Designing a nanobody against a helix-turn-helix regulator

The target is a helix-turn-helix transcriptional regulator from Hyphomicrobiales, possibly one domain of a larger protein. Its site spans several helices and the neighboring strand and loop residues.

Target sequence: MELEIAAGMFDALGNPTRLRILHHLANAGEQGMPVGALQAEIGIPNSTLSHHLAKLANVGLVSQERRATTLVCRIVGETLSTLSTYLANPRPKAG

Starting nanobody: EVQLVESGGGLVQPGGSLRLSCAASGRIAVILRMGWYRQAPGKGRELVAGIRSADGSTGYADSVKGRFTISRDNAKNTLYLQMNSLRPEDTAVYYCAFRMLIRDYGRLPLYHYWGQGTLVTVSS

Computed backbone of the complex, before any changes:
């Protein structure tokens, strides 16, 4: 994983509301959860939730899928795992 | 934007071996997961073997355990499947698949890419 990509992911994670979003999506598993259900759990305005979801989606931490009239949100667990491995291996450039 | 190129399929006798290759190229940001799938005539596509980029862990379908080995060349974005002790029931079109984030104007959208497939025929 490149440094700038990892830094962008950490920047997206550096927010208590976005961490709460990820915890709810992790608990929902592969099925994910409708954005309306997520809004009810988090308790923030729709436009604010949309902003946070976009920040997470823009770095590949969350995916969103339209199913008829419902927007389903999911954690991308592989992205999070790849980032976690990056952090656990804090080796500088060879030298 | 991303292209997967599979190779290594062919006709082989029972008990023989083949090695499949799949090279990925394009605007790749992060490869998250790689795998080989197969589809026999009249059947659905099934997972054969997979590897997760995060920890390198591998998984195999029970039908190929001990006979097939998935591996990756870290430097070349190339996925391999070594197939040993081939049986007639291994006959199928084999597809590589990658789950990855790609570079898209400052964003990293998630995509699932499939190769075109390579035919493996195992017969006497």

Numbering is sequential along each chain. Binder positions 29 to 33 lie in CDR1, 52 and 54 in CDR2, and 99 to 111 in CDR3. Each round makes replacements in the parent, the best design so far. The structures and binding effects, however plausible, are computed rather than measured.

Compared with the parent, is L101Y predicted to improve binding? No, predicted binding declines sharply. The binder's L101 rests against target G60, and with tyrosine no reliable pose emerges. Glycine lets a neighbor come close to the backbone, where a large ring may not fit.

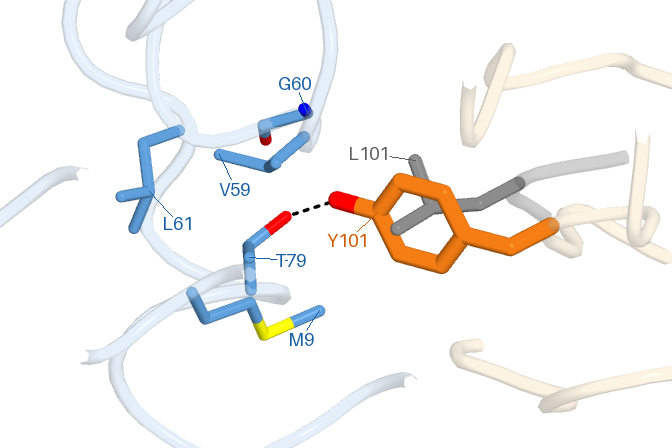
L101Y near target V59, G60 and T79, with the old side chain gray, the new one orange and target residues blue. Throughout, dashed lines are the polar contacts of just the one model drawn; the discussion ignores those that don't recur across predictions.

In which direction does L110V shift predicted affinity? Upward, and this becomes the parent. Both leucine and valine touch target V76, so the contacts do not explain the gain. The shorter side chain may simply fit this hydrophobic spot more easily.

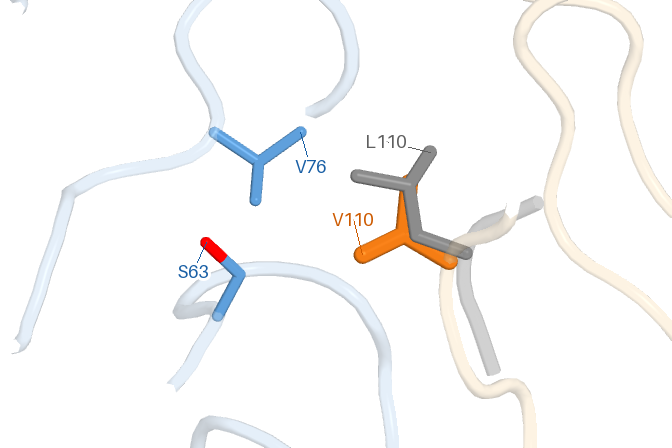
L110V beside target S63 and V76.

Can L108P be regarded as beneficial? No, it is predicted to be highly detrimental. The binder's L108 lies against target I5 and V59 and forms backbone hydrogen bonds with N58 and G60. Proline lacks an amide hydrogen and restricts the backbone, which could disrupt that pairing and explain why no convincing complex forms.

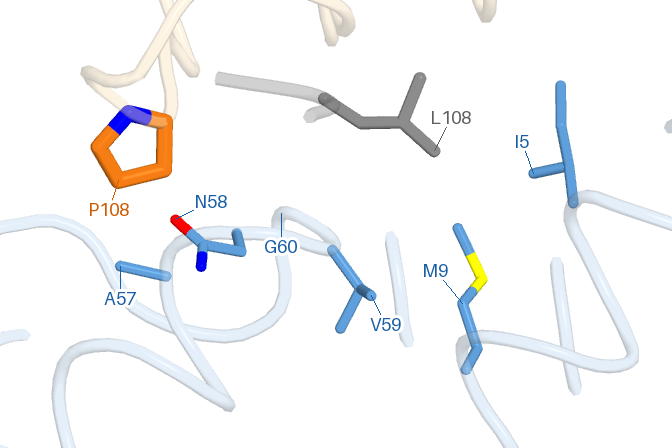
L108P, laid onto the parent's pose, near target I5, N58, V59 and G60.

What does L32A+L108R do to binding? It severely impairs predicted binding, leaving the pose uncertain. Alanine trims the binder's L32, which touches target E78 and T79, while arginine brings a charge to the position facing hydrophobic I5 and V59. Either could be responsible.

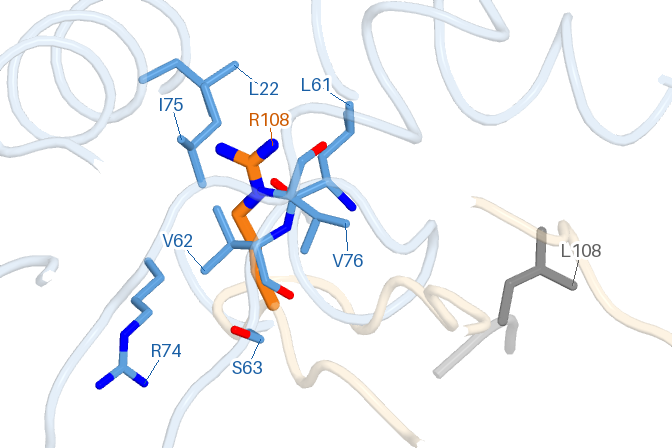
L108R, laid onto the parent's pose, with target L61, V62, S63 and V76.

Does A29M+A54T bind better than the parent? No, predicted binding falls steeply, with no dependable pose. The binder's A29 only grazes target I5, and its A54 sits against S81. Both replacements add bulk where space may be limited, but their effects cannot be separated.

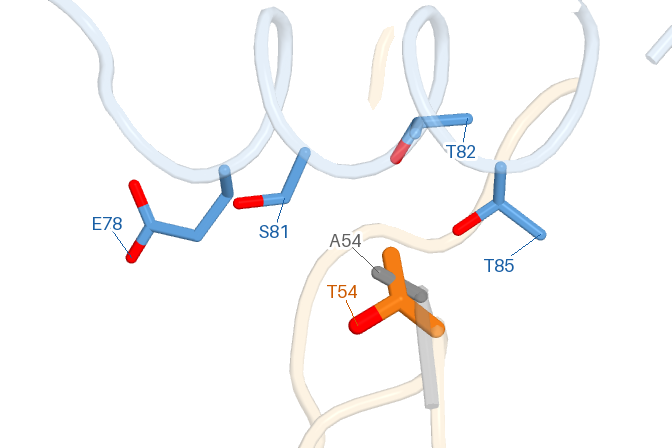
A54T near target S81, T82 and T85.

Which way does R33K+R99Q+Y111R move affinity? Affinity likely rises, and all three replacements carry forward. The binder's R33 and R99 give up their salt bridges to target E78: K33 still leans on it, while Q99 just brushes it and V76. Binder R52 keeps its own bridge and gains a hydrogen bond to target S81. Position 111 makes no lasting contact before or after. Three arginines may be more than one glutamate can use, though no single replacement can be credited.

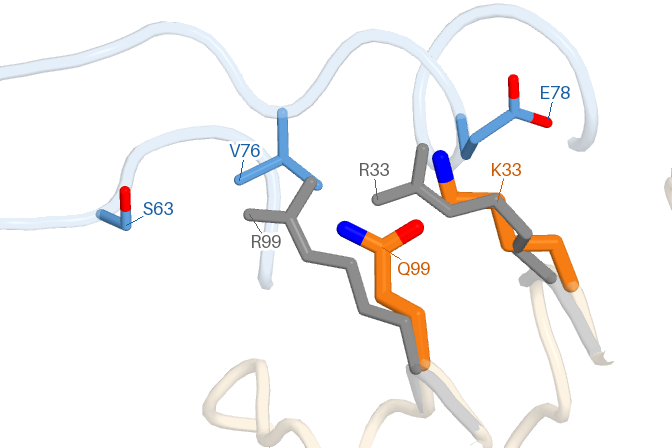
R99Q and R33K near target V76 and E78.

Is K33R+R52K+V110W helpful for engaging the target? No, the prediction is much worse. Binder R33 recovers its salt bridge to target E78, and W110 still touches V76, but K52 loses the hold that arginine has on E78 and S81. Lysine's shorter reach and single charged tip are a plausible cause, although the bulky tryptophan may contribute.

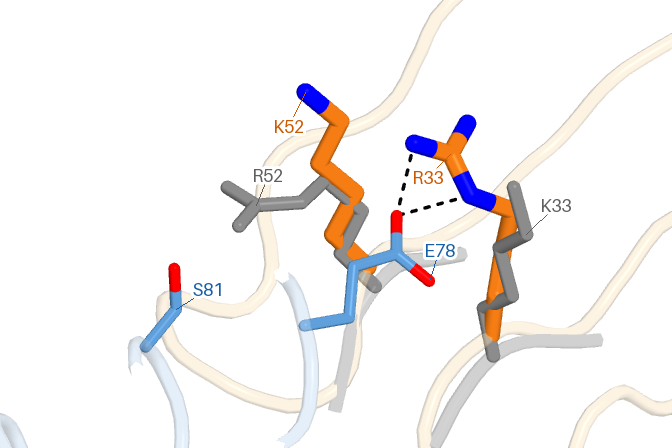
R52K and K33R near target E78 and S81.

How does L108T+V110L affect binding? It leaves predicted binding about unchanged, and the parent stays. Binder T108 loses leucine's packing on target I5 and V59 but keeps the backbone hydrogen bonds to N58 and G60, while L110 still meets V76. The backbone pairing may be enough to hold the loop, though the contacts do not explain why lost packing costs so little.

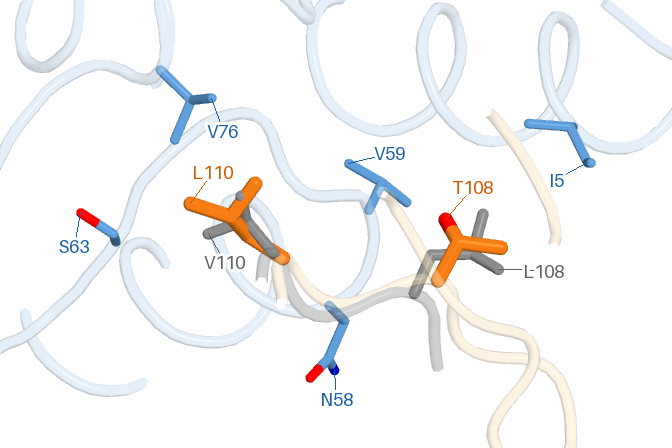
L108T and V110L near target I5, N58, V59 and V76.

Is binding improved in the A54Y+L101I+L108I version? No, it is predicted to decline greatly, and the binder has no trustworthy placement. Tyrosine may crowd target S81 and T85. The isoleucines remain hydrophobic but branch nearer the backbone, changing the shapes offered to target G60, I5 and V59. The blame cannot be divided.

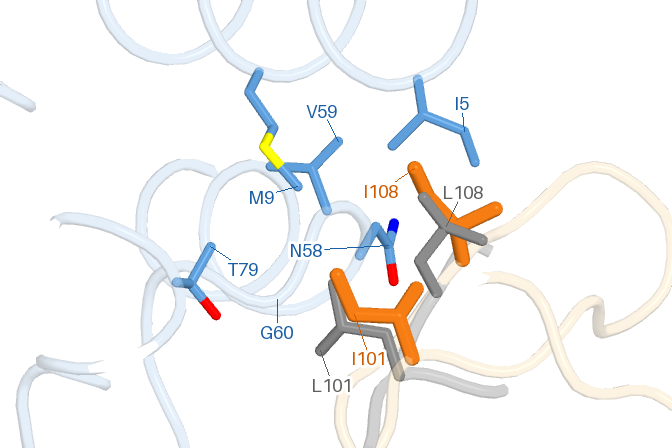
L108I and L101I near target I5, V59 and G60.

Where does A54R+P109Y+V110L take affinity? Far downward in the prediction, without a credible pose. Arginine puts a long, charged side chain beside target S81 and T85. Tyrosine replaces a proline that hardly reaches target A57 but may shape CDR3. Leucine at 110 is compatible with a pose in earlier designs, so the other two are likelier causes.

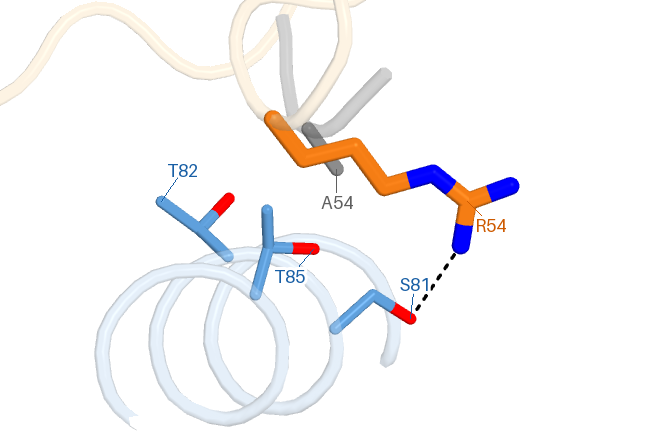
A54R near target S81, T82 and T85.

Does L101A+L108M+V110I count as beneficial? No, it is expected to be very detrimental, and no clear binding arrangement appears. Alanine shortens the side chain covering target G60, methionine is more flexible against I5 and V59, and isoleucine adds bulk at V76. Hydrophobic character alone seems insufficient, though no replacement is isolated.

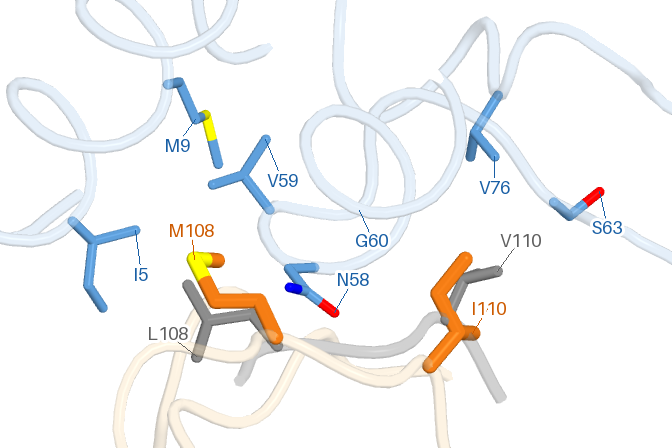
L108M and V110I near target I5, V59 and V76.

What effect does A54S have on binding? Essentially none is predicted, so the parent keeps alanine. Binder S54 preserves both the contact with target S81 and the backbone hydrogen bond to T85. A small hydroxyl apparently fits this polar stretch without adding anything.

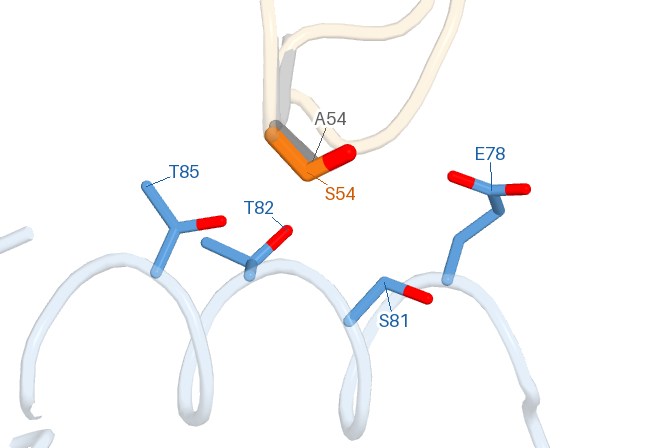
A54S near target S81, T82 and T85.

Against the parent, does A29F give better binding? No, predicted binding drops heavily. The binder's A29 is only just within reach of target I5, yet phenylalanine yields no settled pose. The ring may crowd the interface or disturb CDR1.

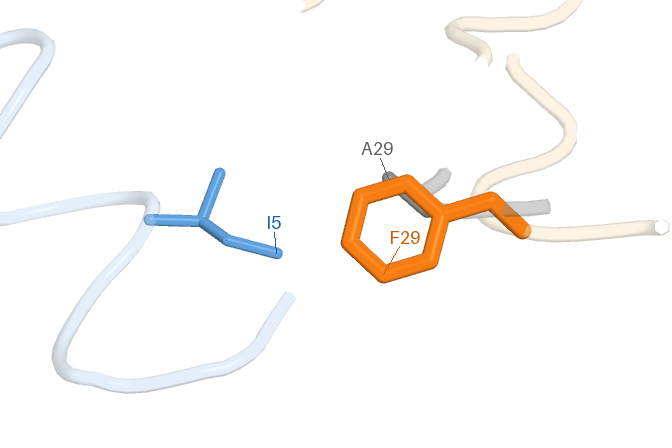
A29F beside target I5.

In which direction does R103W+L108Y shift affinity? Upward, by prediction, and the pair enters the parent. Binder W103 trades a salt bridge with target E2 for packing on I5. Binder Y108 keeps the contacts with I5 and V59, reaches M9 and hydrogen bonds to the backbone of I5; its own backbone stays paired with N58 but lets go of G60. Binder V110 also gains target S63. The two rings plausibly cover the hydrophobic patch more fully, though their separate shares are unknown.

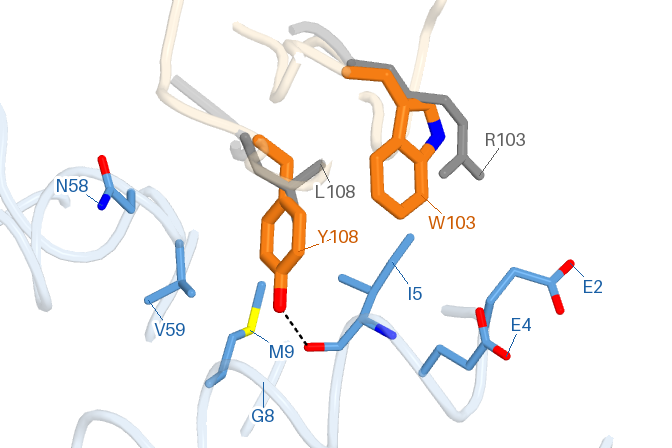
L108Y and R103W near target E2, I5, M9 and V59.

Can A29D be considered an advantage? No, it is predicted to do serious harm. Binder D29 makes no persistent contact, and losses spread: V30 leaves target I5, A54 loses its hydrogen bond to T85, and L101 leaves G60. Binder Y108 regains the backbone bond to G60, which does not compensate. A negative charge may suit this acidic target helix poorly, but the phenylalanine result suggests that size matters too.

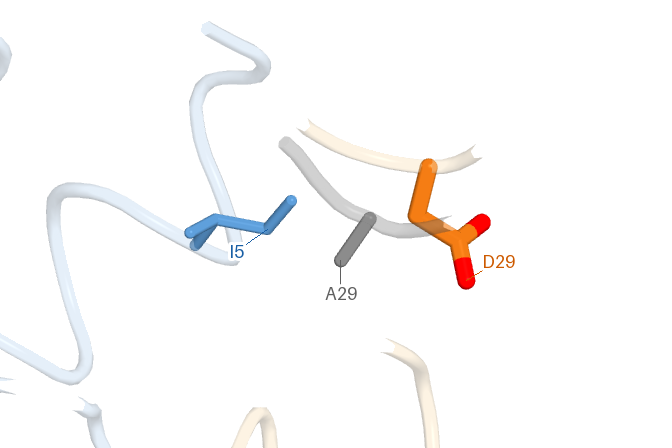
A29D beside target I5.

What does Y108W do to the binder's grip? It impairs predicted binding, so tyrosine stays. Tryptophan retains target I5, V59 and the N58 backbone pairing, and adds contact with G8 and a hydrogen bond to the backbone of V59. It loses M9 and the bond to the backbone of I5, which suggests that tyrosine's interactions are the more useful ones.

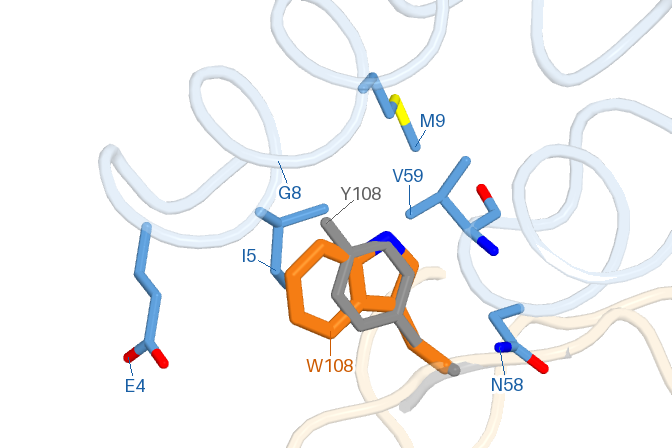
Y108W near target I5, G8, M9 and V59.

Does Y108H improve on the parent's binding? No, predicted binding declines markedly. Histidine keeps contact with target I5 and the N58 pairing but loses M9, V59 and the hydrogen bond to I5. Binder L101 and V110 also part from target G60 and S63, respectively. The smaller, more polar ring probably seats CDR3 less well.

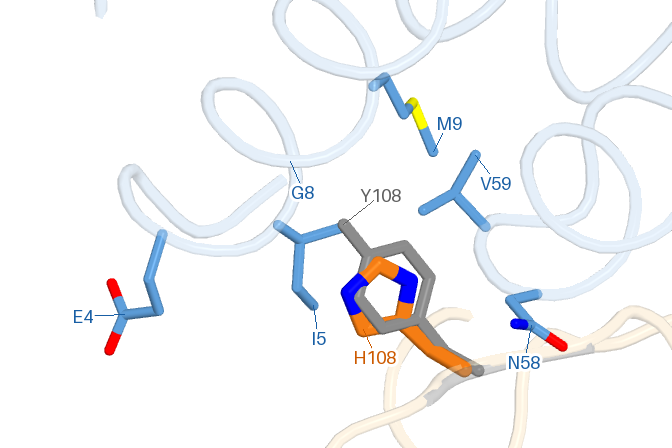
Y108H near target I5, M9, N58 and V59.

The best design overall carries R33K+R99Q+R103W+L108Y+V110 in place of the starting residues, the last arising from L110V, together with Y111R. It is predicted to bind far better than the starting nanobody, with a confidently modelled interface.

Final sequence: EVQLVESGGGLVQPGGSLRLSCAASGRIAVILKMGWYRQAPGKGRELVAGIRSADGSTGYADSVKGRFTISRDNAKNTLYLQMNSLRPEDTAVYYCAFQMLIWDYGRYPVRHYWGQGTLVTVSS

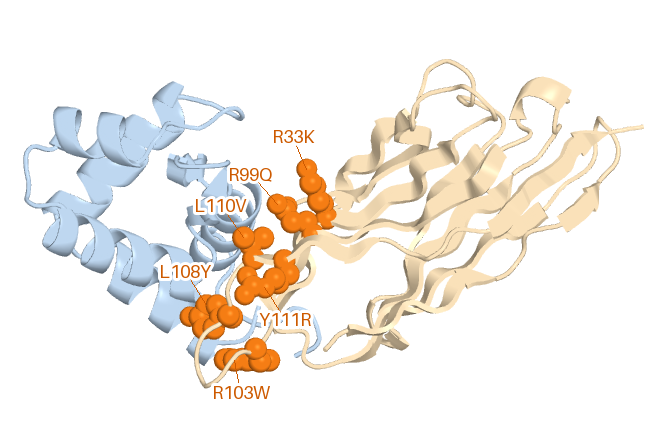
The final complex, with the target pale blue, the binder pale orange and side chains that differ from the start as orange spheres.

What does this target want from a binder? The predictions favor aromatic cover for its I5, M9 and V59 patch, supplied by binder W103 and Y108 with V30 alongside. Tyrosine at 108 does better than tryptophan or histidine, offering both a ring and a well-placed hydroxyl, while its backbone pairs with target N58 next to binder R107. Leucine at 101 suits target G60, and compact valine at 110 suits V76 and S63. At target E78, the favored arrangement is one salt bridge from binder R52, which also reaches S81, flanked by L32 and K33. Position 54 works with alanine or serine against target S81 and T85.

The predictions argue against bulk or negative charge at binder position 29, tyrosine at 101 and proline at 108. Larger residues at 54 and lysine at 52 are also suspect, although they appear only alongside other replacements.